A binder at this site has to satisfy mixed chemistry: basic and acidic side chains share a largely helical surface with aromatic and aliphatic ones. Covering the nonpolar groups can pay, but burying a charge without a partner is costly. The target is a RelE/ParE family toxin from a type II toxin-antitoxin system of an unclassified alphaproteobacterium, and the binder is an antibody Fv.

Target: MTSVRWTHSARRDYRNVLEWLNDRNPTAATRTADRIDDRLALLARMPQMGRSGRVEGTRELVISRTRYLVVYRFEETTDQILIVRLLHGAQRWPPG

Starting binder: VH: QVQLVQSGAEVKKPGSSVKVSCKTSGGNIGLYYINWVRQAPGQGPEWMGRVKLHNGNTNYAQKFQGRITITADKSTSTAYMELSSLTSEDTAIYYCARQDRLFDNFALDYWGQGTLVTVSS VL: QSVLTQPPSASGTPGQRVTISCSGSSSNIGSSDVNWYQHLPGTAPKLLMSSDDDRPSGVPARFSGSKSGTSASLAISGLRSEDEADYYCASSEYRTNDGVFGGGTKLTVL

In silico complex, binder last:
Amino acid sequence: MTSVRWTHSARRDYRNVLEWLNDRNPTAATRTADRIDDRLALLARMPQMGRSGRVEGTRELVISRTRYLVVYRFEETTDQILIVRLLHGAQRWPPG
Amino acid sequence: QVQLVQSGAEVKKPGSSVKVSCKTSGGNIGLYYINWVRQAPGQGPEWMGRVKLHNGNTNYAQKFQGRITITADKSTSTAYMELSSLTSEDTAIYYCARQDRLFDNFALDYWGQGTLVTVSS
Amino acid sequence: QSVLTQPPSASGTPGQRVTISCSGSSSNIGSSDVNWYQHLPGTAPKLLMSSDDDRPSGVPARFSGSKSGTSASLAISGLRSEDEADYYCASSEYRTNDGVFGGGTKLTVL
């Protein structure tokens, strides 16, 4: 099973999303965290399931039943997935 | 303020079981794990397992599989760890500790005060 | 028989710099973050460093962490008598997310 790691920027994205949700609806924050976990567990079994990303060398995976997606790299030589960003679907990417 | 408060010290006979509680306060119970870690005299800490308080989902260290049961009561924000078939090698301080789901990778940012379990005949 | 290997002891005099090493493998330190804990007698362990080199609020700047390959290091500059404690490294196994710890290093301030 492929390992999943997060960049500092991606960890900040994740924290911001869940804190924003938690301030408005704690149940939705928990549900979103669980959906992200489930989707990444599937990604670890199928590292290339995401679509080709908008940034070269990346792939993108929609988090089902949410408006979020992860931007990631898969490094075949180390068998690692690196989560680069967690974005809201309407969010600009890459930044201008 | 985040706080983890554990049940008191226990003295147990070999072959018996012990159940330690960990009551949490502060924060959304859906956004962290409660981990159980023990430390025997003269040894390093040893991870035993973890639970998500909101749904009771667990992971156990293989060494304790078959002897450990970790449970959660979300209505009281309390985790429990039960260890069965005790031997003198299980004498240790048992800690519960919080792992924030946002940071991943086993950072335990808040710890309970510890529960001494002594197994002697 | 800790999963991660640390020297059992370290020492220094006040004002010196001390480093504590932690060796693991590609299945843990090589693939996952390293955290450090300070353990003072009679207290619970305290998170000292997270995510290899991130210092939690309230931890003095003289503590720093680093990671290279399958090894990590905790550095303490400007050593003080209150730094006398046990220090543990920790990480996780990438396949199972099981927590793993070092055996600890007893730091003596001379």
């Amino acid at each position: 099973m492929t390992s999943v790691r997060w960049t500092h920027s991606a960890r900040r994205d994740y924290r911001n999303v869940l804190e924003w949700l938690n301030d408005r609806n704690p149940t939705a924050a928990t549900r979103t965290a669980d959906r992200i976990d489930d989707r990444l567990a599937l990604l670890a079994r199928m590292p290339q399931m995401g679509r080709s990303g908008r940034v070269e060398g990346t792939r993108e995976l929609v988090i089902s039943r949410t408006r979020y997606l992860v931007v990631y790299r898969f490094e075949e030589t180390t068998d690692q997935i690196l989560i680069v960003r967690l974005l809201h679907g309407a969010q600009r990417w890459p930044p201008g | 303020q985040v706080q983890l408060v554990q049940s008191g010290a226990e003295v147990k006979k070999p072959g018996s079981s012990v159940k330690v509680s960990c009551k949490t306060s502060g924060g959304n119970i859906g956004l962290y794990y409660i981990n159980w870690v023990r430390q025997a005299p003269g040894q390093g800490p040893e991870w035993m397992g973890r639970v998500k308080l909101h749904n009771g989902n667990t992971n156990y260290a293989q060494k304790f599989q078959g002897r450990i049961t970790i449970t959660a009561d979300k209505s009281t924000s309390t985790a429990y760890m039960e260890l069965s078939s005790l031997t003198s090698e299980d004498t240790a301080i048992y800690y519960c500790a919080r792992q924030d789901r946002l940071f991943d990778n086993f950072a335990l940012d808040y710890w309970g005060q510890g529960t001494l379990v002594t197994v002697s005949s | 028989q800790s999963v991660l290997t640390q020297p059992p002891s370290a020492s220094g005099t006040p004002g010196q710099r001390v480093t504590i090493s932690c060796s693991g493998s590609s299945s843990n330190i090589g693939s996952s973050d390293v955290n450090w804990y300070q353990h003072l007698p009679g207290t619970a362990p305290k998170l000292l460093m997270s995510s290899d080199d991130d210092r939690p609020s309230g931890v003095p700047a003289r503590f720093s962490g680093s990671k290279s390959g399958t090894s990590a290091s905790l550095a303490i500059s400007g050593l003080r008598s209150e730094d006398e404690a046990d220090y543990y490294c920790a990480s996780s196994e990438y396949r199972t997310n099981d927590g793993v710890f070092g055996g600890g290093t007893k730091l003596t301030v001379l």

All structures and binding changes here come from a prediction model's assessment of each interface, not from measurement. Numbering runs sequentially along each chain. Each design is built on and compared with the incumbent, the best so far.

## Design 1: CDR-H2 and CDR-L1

Problem: How do VH lysine 52 to aspartate and VL serine 31 to threonine alter the interaction?

Solution: The predicted interaction is diminished. VH Lys52 forms a salt bridge with target Asp37, whereas aspartate finds no steady partner. VL position 31 only grazes the target either way. VL gains hydrogen bonds elsewhere, but VH loses contacts with target Asn22 and Asp34. Placing an acid near target acids is the likelier cause, though the swaps are not separated.

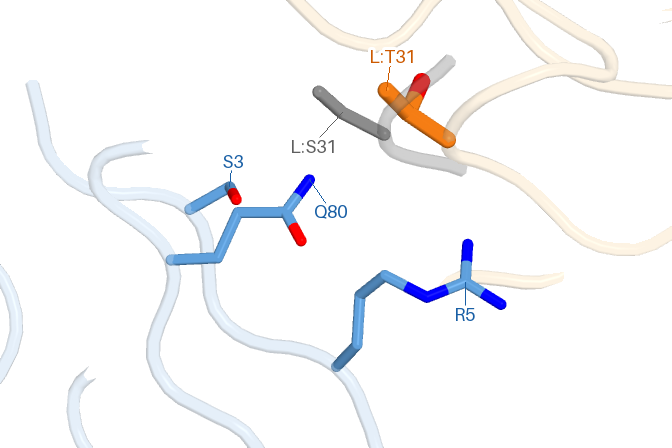
VL serine 31 to threonine near target Ser3, Arg5 and Gln80, with the old side chain gray, the new orange and the target blue. These views use one predicted model apiece and draw its polar contacts as dashes; the discussion ignores those that don't recur across predictions.

## Design 2: CDR-H1 and CDR-L1

Problem: Would VH asparagine 28 to methionine and VL glycine 30 to asparagine compromise the binder's hold?

Solution: Unlikely; the predicted hold stays about the same. VH Asn28 hydrogen-bonds to target Asn22, Thr30 and the Pro26 backbone, while methionine lies against Glu19 and Asn22. VL Asn30 only brushes the target. New packing, here and elsewhere, may offset the lost hydrogen bonds.

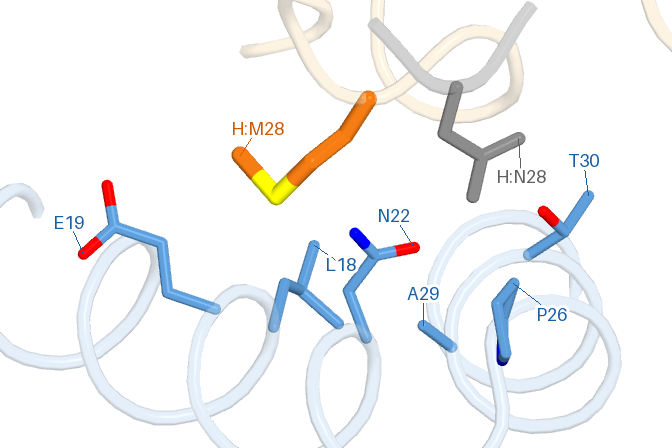
VH asparagine 28 to methionine, with target Glu19, Asn22, Pro26 and Thr30.

## Design 3: CDR-L3

Problem: How would binding shift with VL arginine 95 to leucine?

Solution: It is predicted to shift little. The arginine just reaches target Met1, and leucine makes no lasting contact, so this charge appears dispensable.

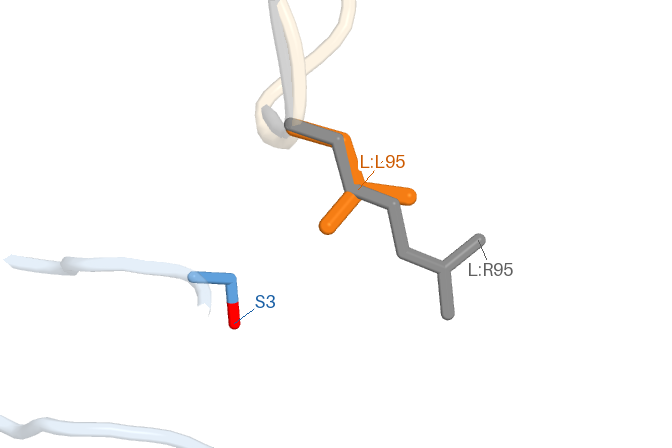
VL arginine 95 to leucine near target Ser3, with the old binder laid onto the new pose.

## Design 4: CDR-H1 and CDR-L1

Problem: Which way does affinity move with VH leucine 31 to isoleucine and VL aspartate 33 to tyrosine?

Solution: Downward, by prediction. VH position 31 moves its packing from target Asn22 to Ala29. VL Asp33 gives up a salt bridge with target Arg11, and tyrosine instead hydrogen-bonds to the target's Trp6 backbone. Losing the charge pair is a plausible cost, but isoleucine's different branching may also matter.

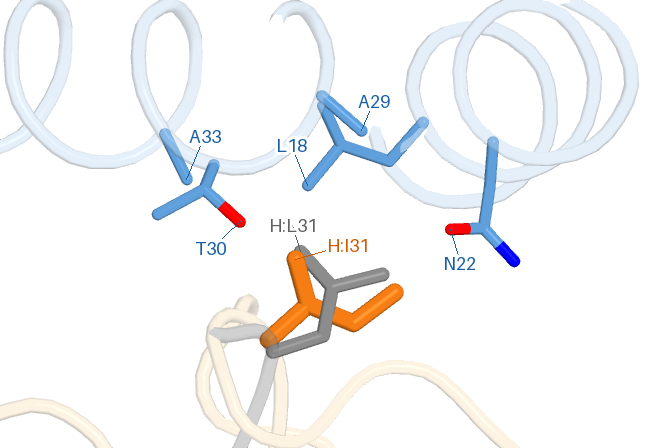
VH leucine 31 to isoleucine, with target Leu18, Asn22 and Ala29.

## Design 5: CDR-H2 and CDR-H3

Problem: Do VH asparagine 55 to glycine and VH phenylalanine 103 to valine make a gain-of-binding variant?

Solution: No, predicted binding is neutral. VH Asn55 skims target Asp34, and VH Phe103 skims target Arg11 and Arg15. Neither replacement keeps a steady contact, but there seems little to lose.

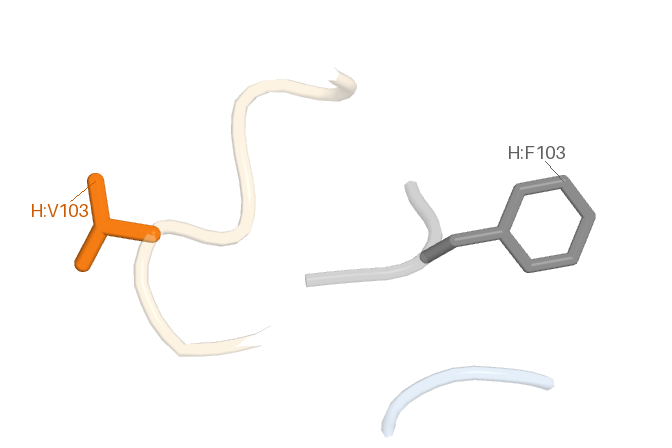
VH phenylalanine 103 to valine, with the old binder laid onto the new pose and no target residue close enough to draw.

## Design 6: CDR-H1

Problem: Is binding tighter, looser or the same with VH glycine 30 to arginine?

Solution: Far looser, the model predicts. Glycine lies at the edge of contact with target Thr30. Arginine presses against that threonine, and VH His54 loses its own packing there, although other packing appears elsewhere. The long side chain may crowd the spot, or the loop may need glycine's backbone freedom. More contact does not guarantee a better fit.

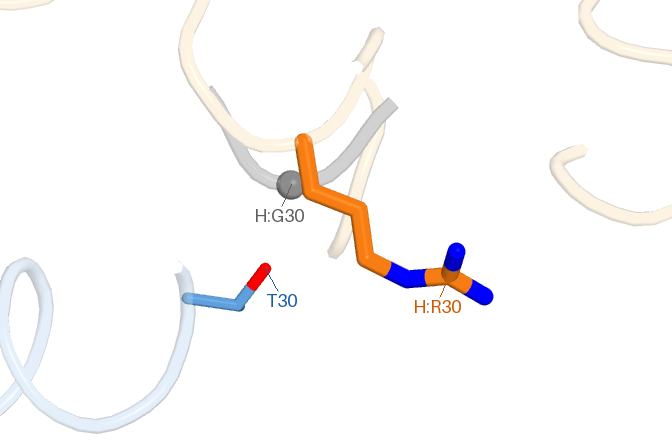
VH glycine 30 to arginine beside target Thr30.

## Design 7: CDR-H3

Problem: How does VH aspartate 104 to alanine alter the interaction?

Solution: The predicted interaction is enhanced, and this design becomes the incumbent. Aspartate has no steady target partner, while alanine nestles against target Trp6 and Tyr14. A carboxylate is costly to strip of water, so a methyl group probably suits these aromatic neighbours better.

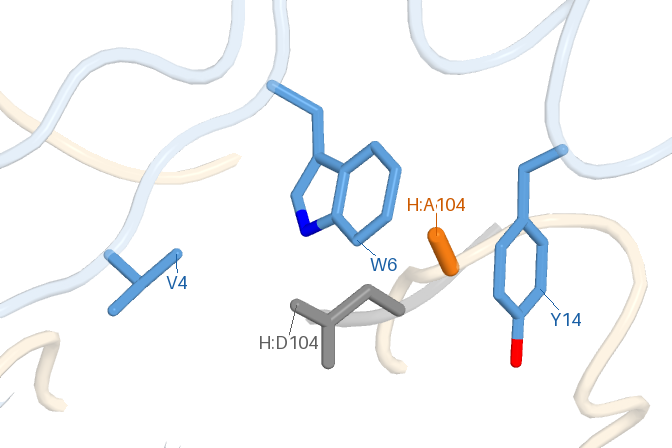
VH aspartate 104 to alanine, with target Val4, Trp6 and Tyr14.

## Design 8: CDR-H3

Problem: Would VH phenylalanine 103 to leucine compromise the hold?

Solution: Probably not; the modelled hold is much the same. In the incumbent, VH Phe103 rests on target Arg15, which leucine only grazes. VL Tyr94 adds contacts with target Met1 and Thr2. The aromatic ring seems to contribute little.

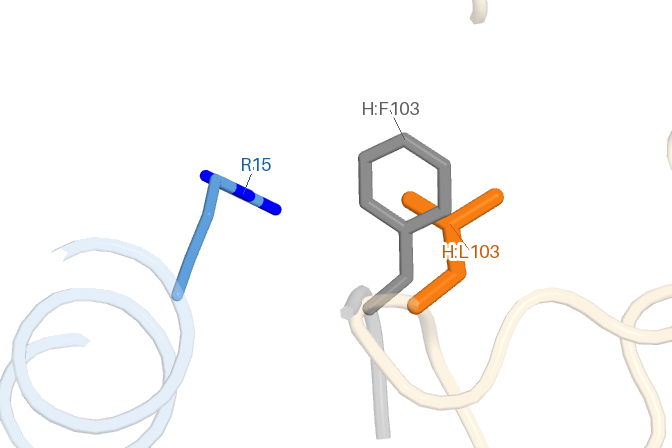
VH phenylalanine 103 to leucine beside target Arg15.

## Design 9: CDR-H1

Problem: How would binding shift with VH tyrosine 33 to alanine?

Solution: Hardly at all, by prediction. The tyrosine's faint contact with target Asp37 disappears, as does a salt bridge that VH Lys52 makes with target Asp34 in the incumbent. Neither appears essential here.

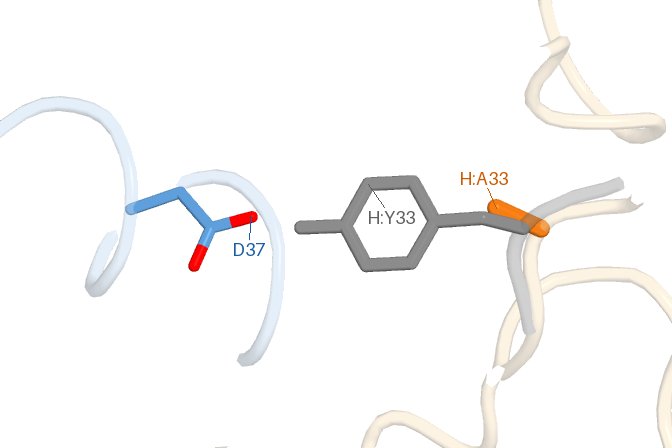
VH tyrosine 33 to alanine near target Asp37.

## Design 10: CDR-H2 and CDR-H3

Problem: Where does affinity go with VH lysine 52 to arginine and VH leucine 102 to tryptophan?

Solution: Predicted affinity goes down. Lysine bridges to both target Asp34 and Asp37, arginine only to Asp34. At VH position 102, packing moves from target Leu18 and Glu19 to Arg11, Tyr14 and Leu18, while VH Phe103 comes off target Arg15. Either the bulkier cation or the rearranged loop could be responsible.

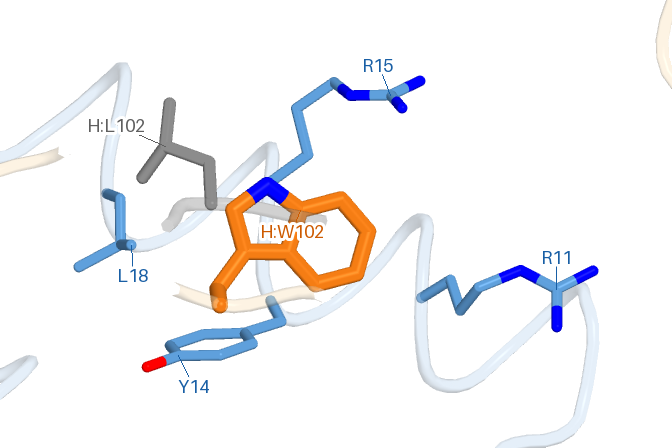
VH leucine 102 to tryptophan, with target Arg11, Tyr14, Arg15 and Leu18, and the old binder laid onto the new pose.

## Design 11: CDR-H3

Problem: Should VH phenylalanine 103 to serine count as a gain of binding?

Solution: No, the computed effect is neutral. Packing on target Arg15 gives way to glancing contact with Arg11 and Arg15. Even a small polar residue serves, suggesting that the position needs no hydrophobic bulk.

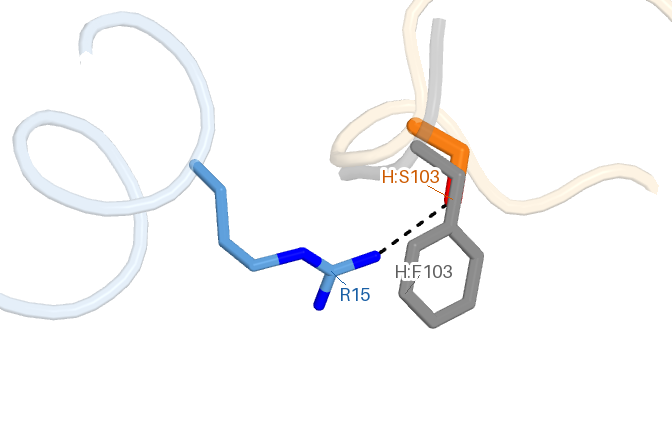
VH phenylalanine 103 to serine beside target Arg15.

## Design 12: CDR-H3

Problem: What is the verdict on VH phenylalanine 103 to threonine with VH asparagine 105 to proline?

Solution: Predicted binding is about the same. Threonine only skims target Arg15, where phenylalanine packs, and VH position 105 remains on the fringe of target Arg11. The loop accepts proline's constrained backbone without evident benefit in this pairing.

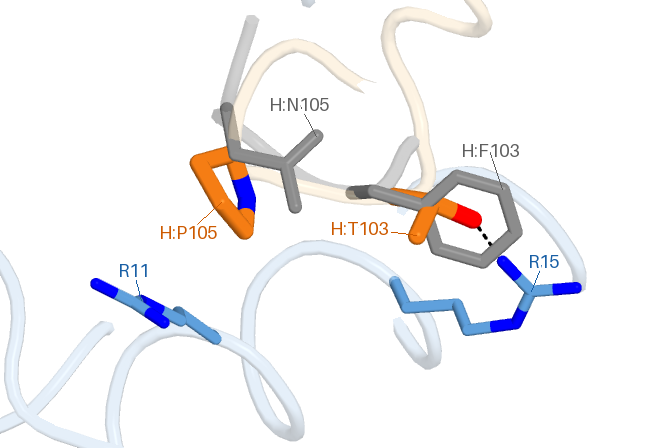
VH phenylalanine 103 to threonine and asparagine 105 to proline, with target Arg11 and Arg15.

## Design 13: CDR-H3

Problem: How do VH leucine 102 to tryptophan and VH asparagine 105 to proline alter the interaction?

Solution: The modelled interaction is enhanced, and both swaps join Ala104 in the new incumbent. Where leucine covers target Leu18 and Glu19, tryptophan spans Tyr14, Arg15 and Leu18 and makes a backbone hydrogen bond with Arg11. Proline still only brushes Arg11, and VH Phe103 stops packing on Arg15. VL Asp33 and Asp52 gain salt bridges with target Arg5, and VL Gly30 a backbone hydrogen bond with target Gln80.

A broad indole suits this patch of aromatic and aliphatic surface. Yet neither swap brings a gain in its earlier pairing, so proline may shape the loop for tryptophan, or their earlier partners may mask a benefit.

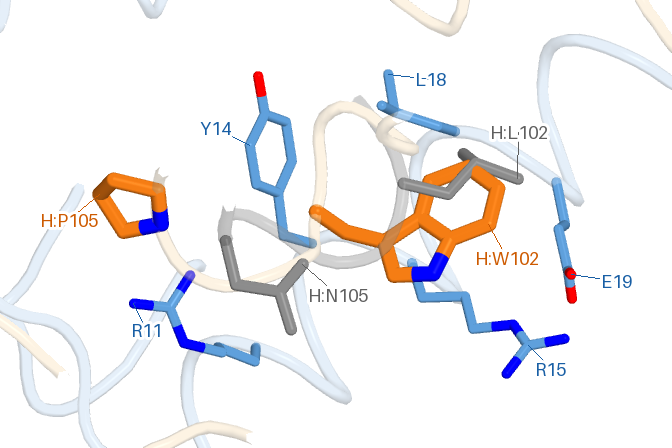
VH leucine 102 to tryptophan and asparagine 105 to proline, with target Arg11, Tyr14, Arg15, Leu18 and Glu19.

## Design 14: CDR-H1 and CDR-H2

Problem: Would VH leucine 31 to serine and VH histidine 54 to asparagine compromise the hold?

Solution: Yes, severely, in the prediction; the model cannot place the binder with any certainty. In the incumbent, VH Leu31 covers target Leu18, Asn22 and Ala29, while VH His54 lies on target Thr30 and hydrogen-bonds to Asp34. Shrinking both probably removes important support, though the new contacts and each swap's share are unknown.

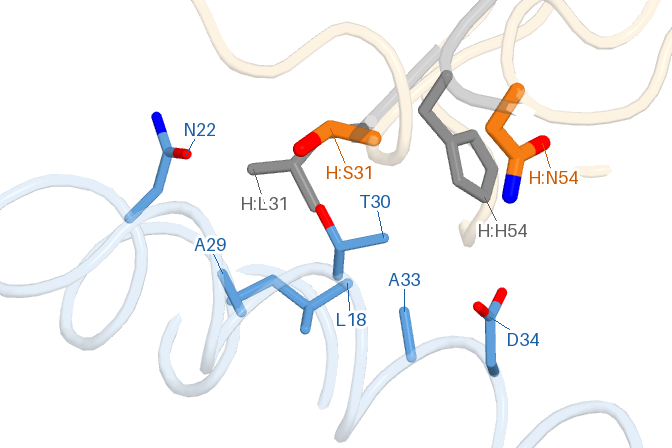
VH leucine 31 to serine and histidine 54 to asparagine, with target Leu18, Asn22, Ala29, Thr30 and Asp34.

## Design 15: CDR-H3

Problem: How would binding shift with VH phenylalanine 103 to asparagine and VH leucine 108 to phenylalanine?

Solution: It is predicted to strengthen, and both swaps are carried forward. VH position 103 keeps its backbone hydrogen bond with target Arg11, and position 108 stays clear of the target. VH Arg101 gains packing on target Asp34, and VL Ser31 a backbone hydrogen bond with target Ser3. VH Lys52 loses its bridge to target Asp37, and VL Tyr94 its packing on target Thr2. The swapped residues' own contacts do not explain the gain, which may be indirect.

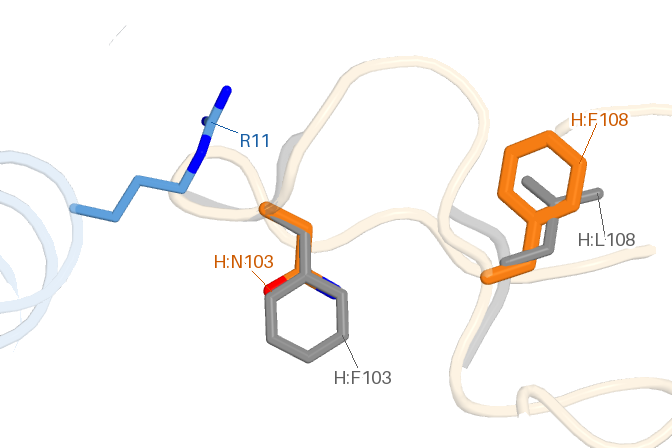
VH phenylalanine 103 to asparagine and leucine 108 to phenylalanine, with target Arg11.

## Design 16: CDR-H3 and CDR-L2

Problem: Which way does affinity move with VH tryptophan 102 to isoleucine and VL aspartate 54 to tyrosine?

Solution: Expected affinity falls. Isoleucine retains the contacts with target Arg11, Arg15 and Leu18 but misses Tyr14. VL position 54 lies against target His8 either way. VH Leu31 comes off target Leu18, and VH Lys52 regains target Asp37. Reduced nonpolar coverage is a plausible cause, although the VL swap could contribute.

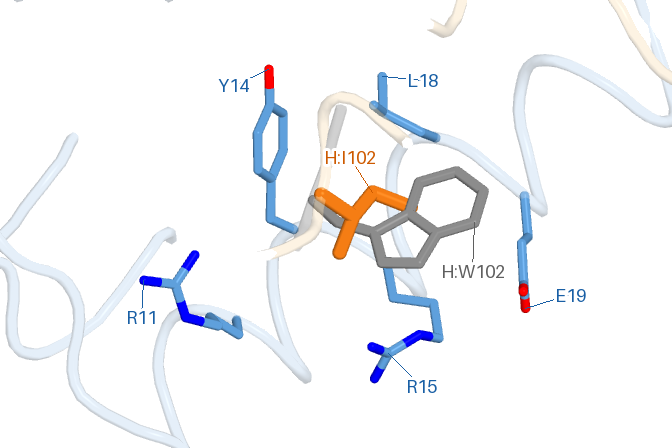
VH tryptophan 102 to isoleucine, with target Arg11, Tyr14, Arg15 and Leu18.

## Design 17: CDR-H3 and CDR-L1

Problem: Do VH tryptophan 102 to leucine and VL serine 32 to glycine gain binding?

Solution: No, the predicted loss is large. Leucine contacts target Arg15, Leu18 and Glu19, giving up Tyr14 and the backbone hydrogen bond with Arg11. VL position 32 grazes target Arg5 either way. VH Lys52 again regains target Asp37, but VH Leu31, VH Arg101 and VL Asp53 each lose a contact. This fits a preference for tryptophan in this loop, though glycine may also loosen CDR-L1.

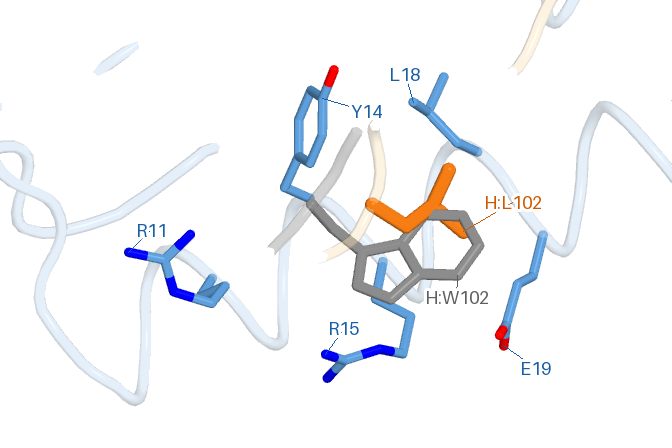
VH tryptophan 102 to leucine, with target Arg11, Tyr14, Arg15, Leu18 and Glu19.

## What the target asks of a binder

Design 15 is the overall best, with a confidently modelled interface and far better predicted binding than the start. Its swaps all lie in CDR-H3: VH Trp102, Asn103, Ala104, Pro105 and Phe108.

Final binder: VH: QVQLVQSGAEVKKPGSSVKVSCKTSGGNIGLYYINWVRQAPGQGPEWMGRVKLHNGNTNYAQKFQGRITITADKSTSTAYMELSSLTSEDTAIYYCARQDRWNAPFAFDYWGQGTLVTVSS VL: QSVLTQPPSASGTPGQRVTISCSGSSSNIGSSDVNWYQHLPGTAPKLLMSSDDDRPSGVPARFSGSKSGTSASLAISGLRSEDEADYYCASSEYRTNDGVFGGGTKLTVL

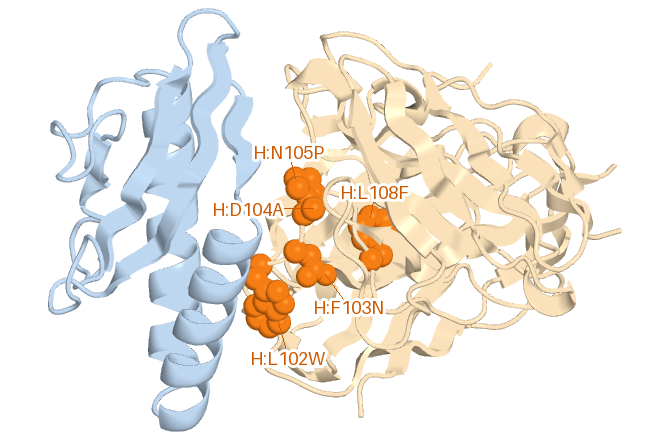
The final complex, with the target pale blue, the binder pale orange and side chains that differ from the start as orange spheres.

The predictions favor a broad aromatic at VH 102, over target Tyr14, Arg15 and Leu18, when accompanied by VH Pro105. They favor alanine over aspartate at VH 104, the only gain traced to a single swap, although its packing does not persist in the final model. VH 103 accepts varied side chains and ends up contributing through its backbone.

Around this centre, the favored design keeps VH Leu31 as a nonpolar cover for target Leu18, Asn22 and Ala29, and VH His54 against target Thr30 and Asp34. Opposite charges meet on either side: VH Arg101, never swapped, pairs with target Asp34 and Asp37, and VL Asp33 with target Arg11.

The predictions argue against arginine in place of VH Gly30. With less certainty, because the swaps come in pairs, they also disfavor shrinking VH Trp102, shrinking VH Leu31 and His54 together, removing the charge of VL Asp33, and replacing VH Lys52 with aspartate or arginine.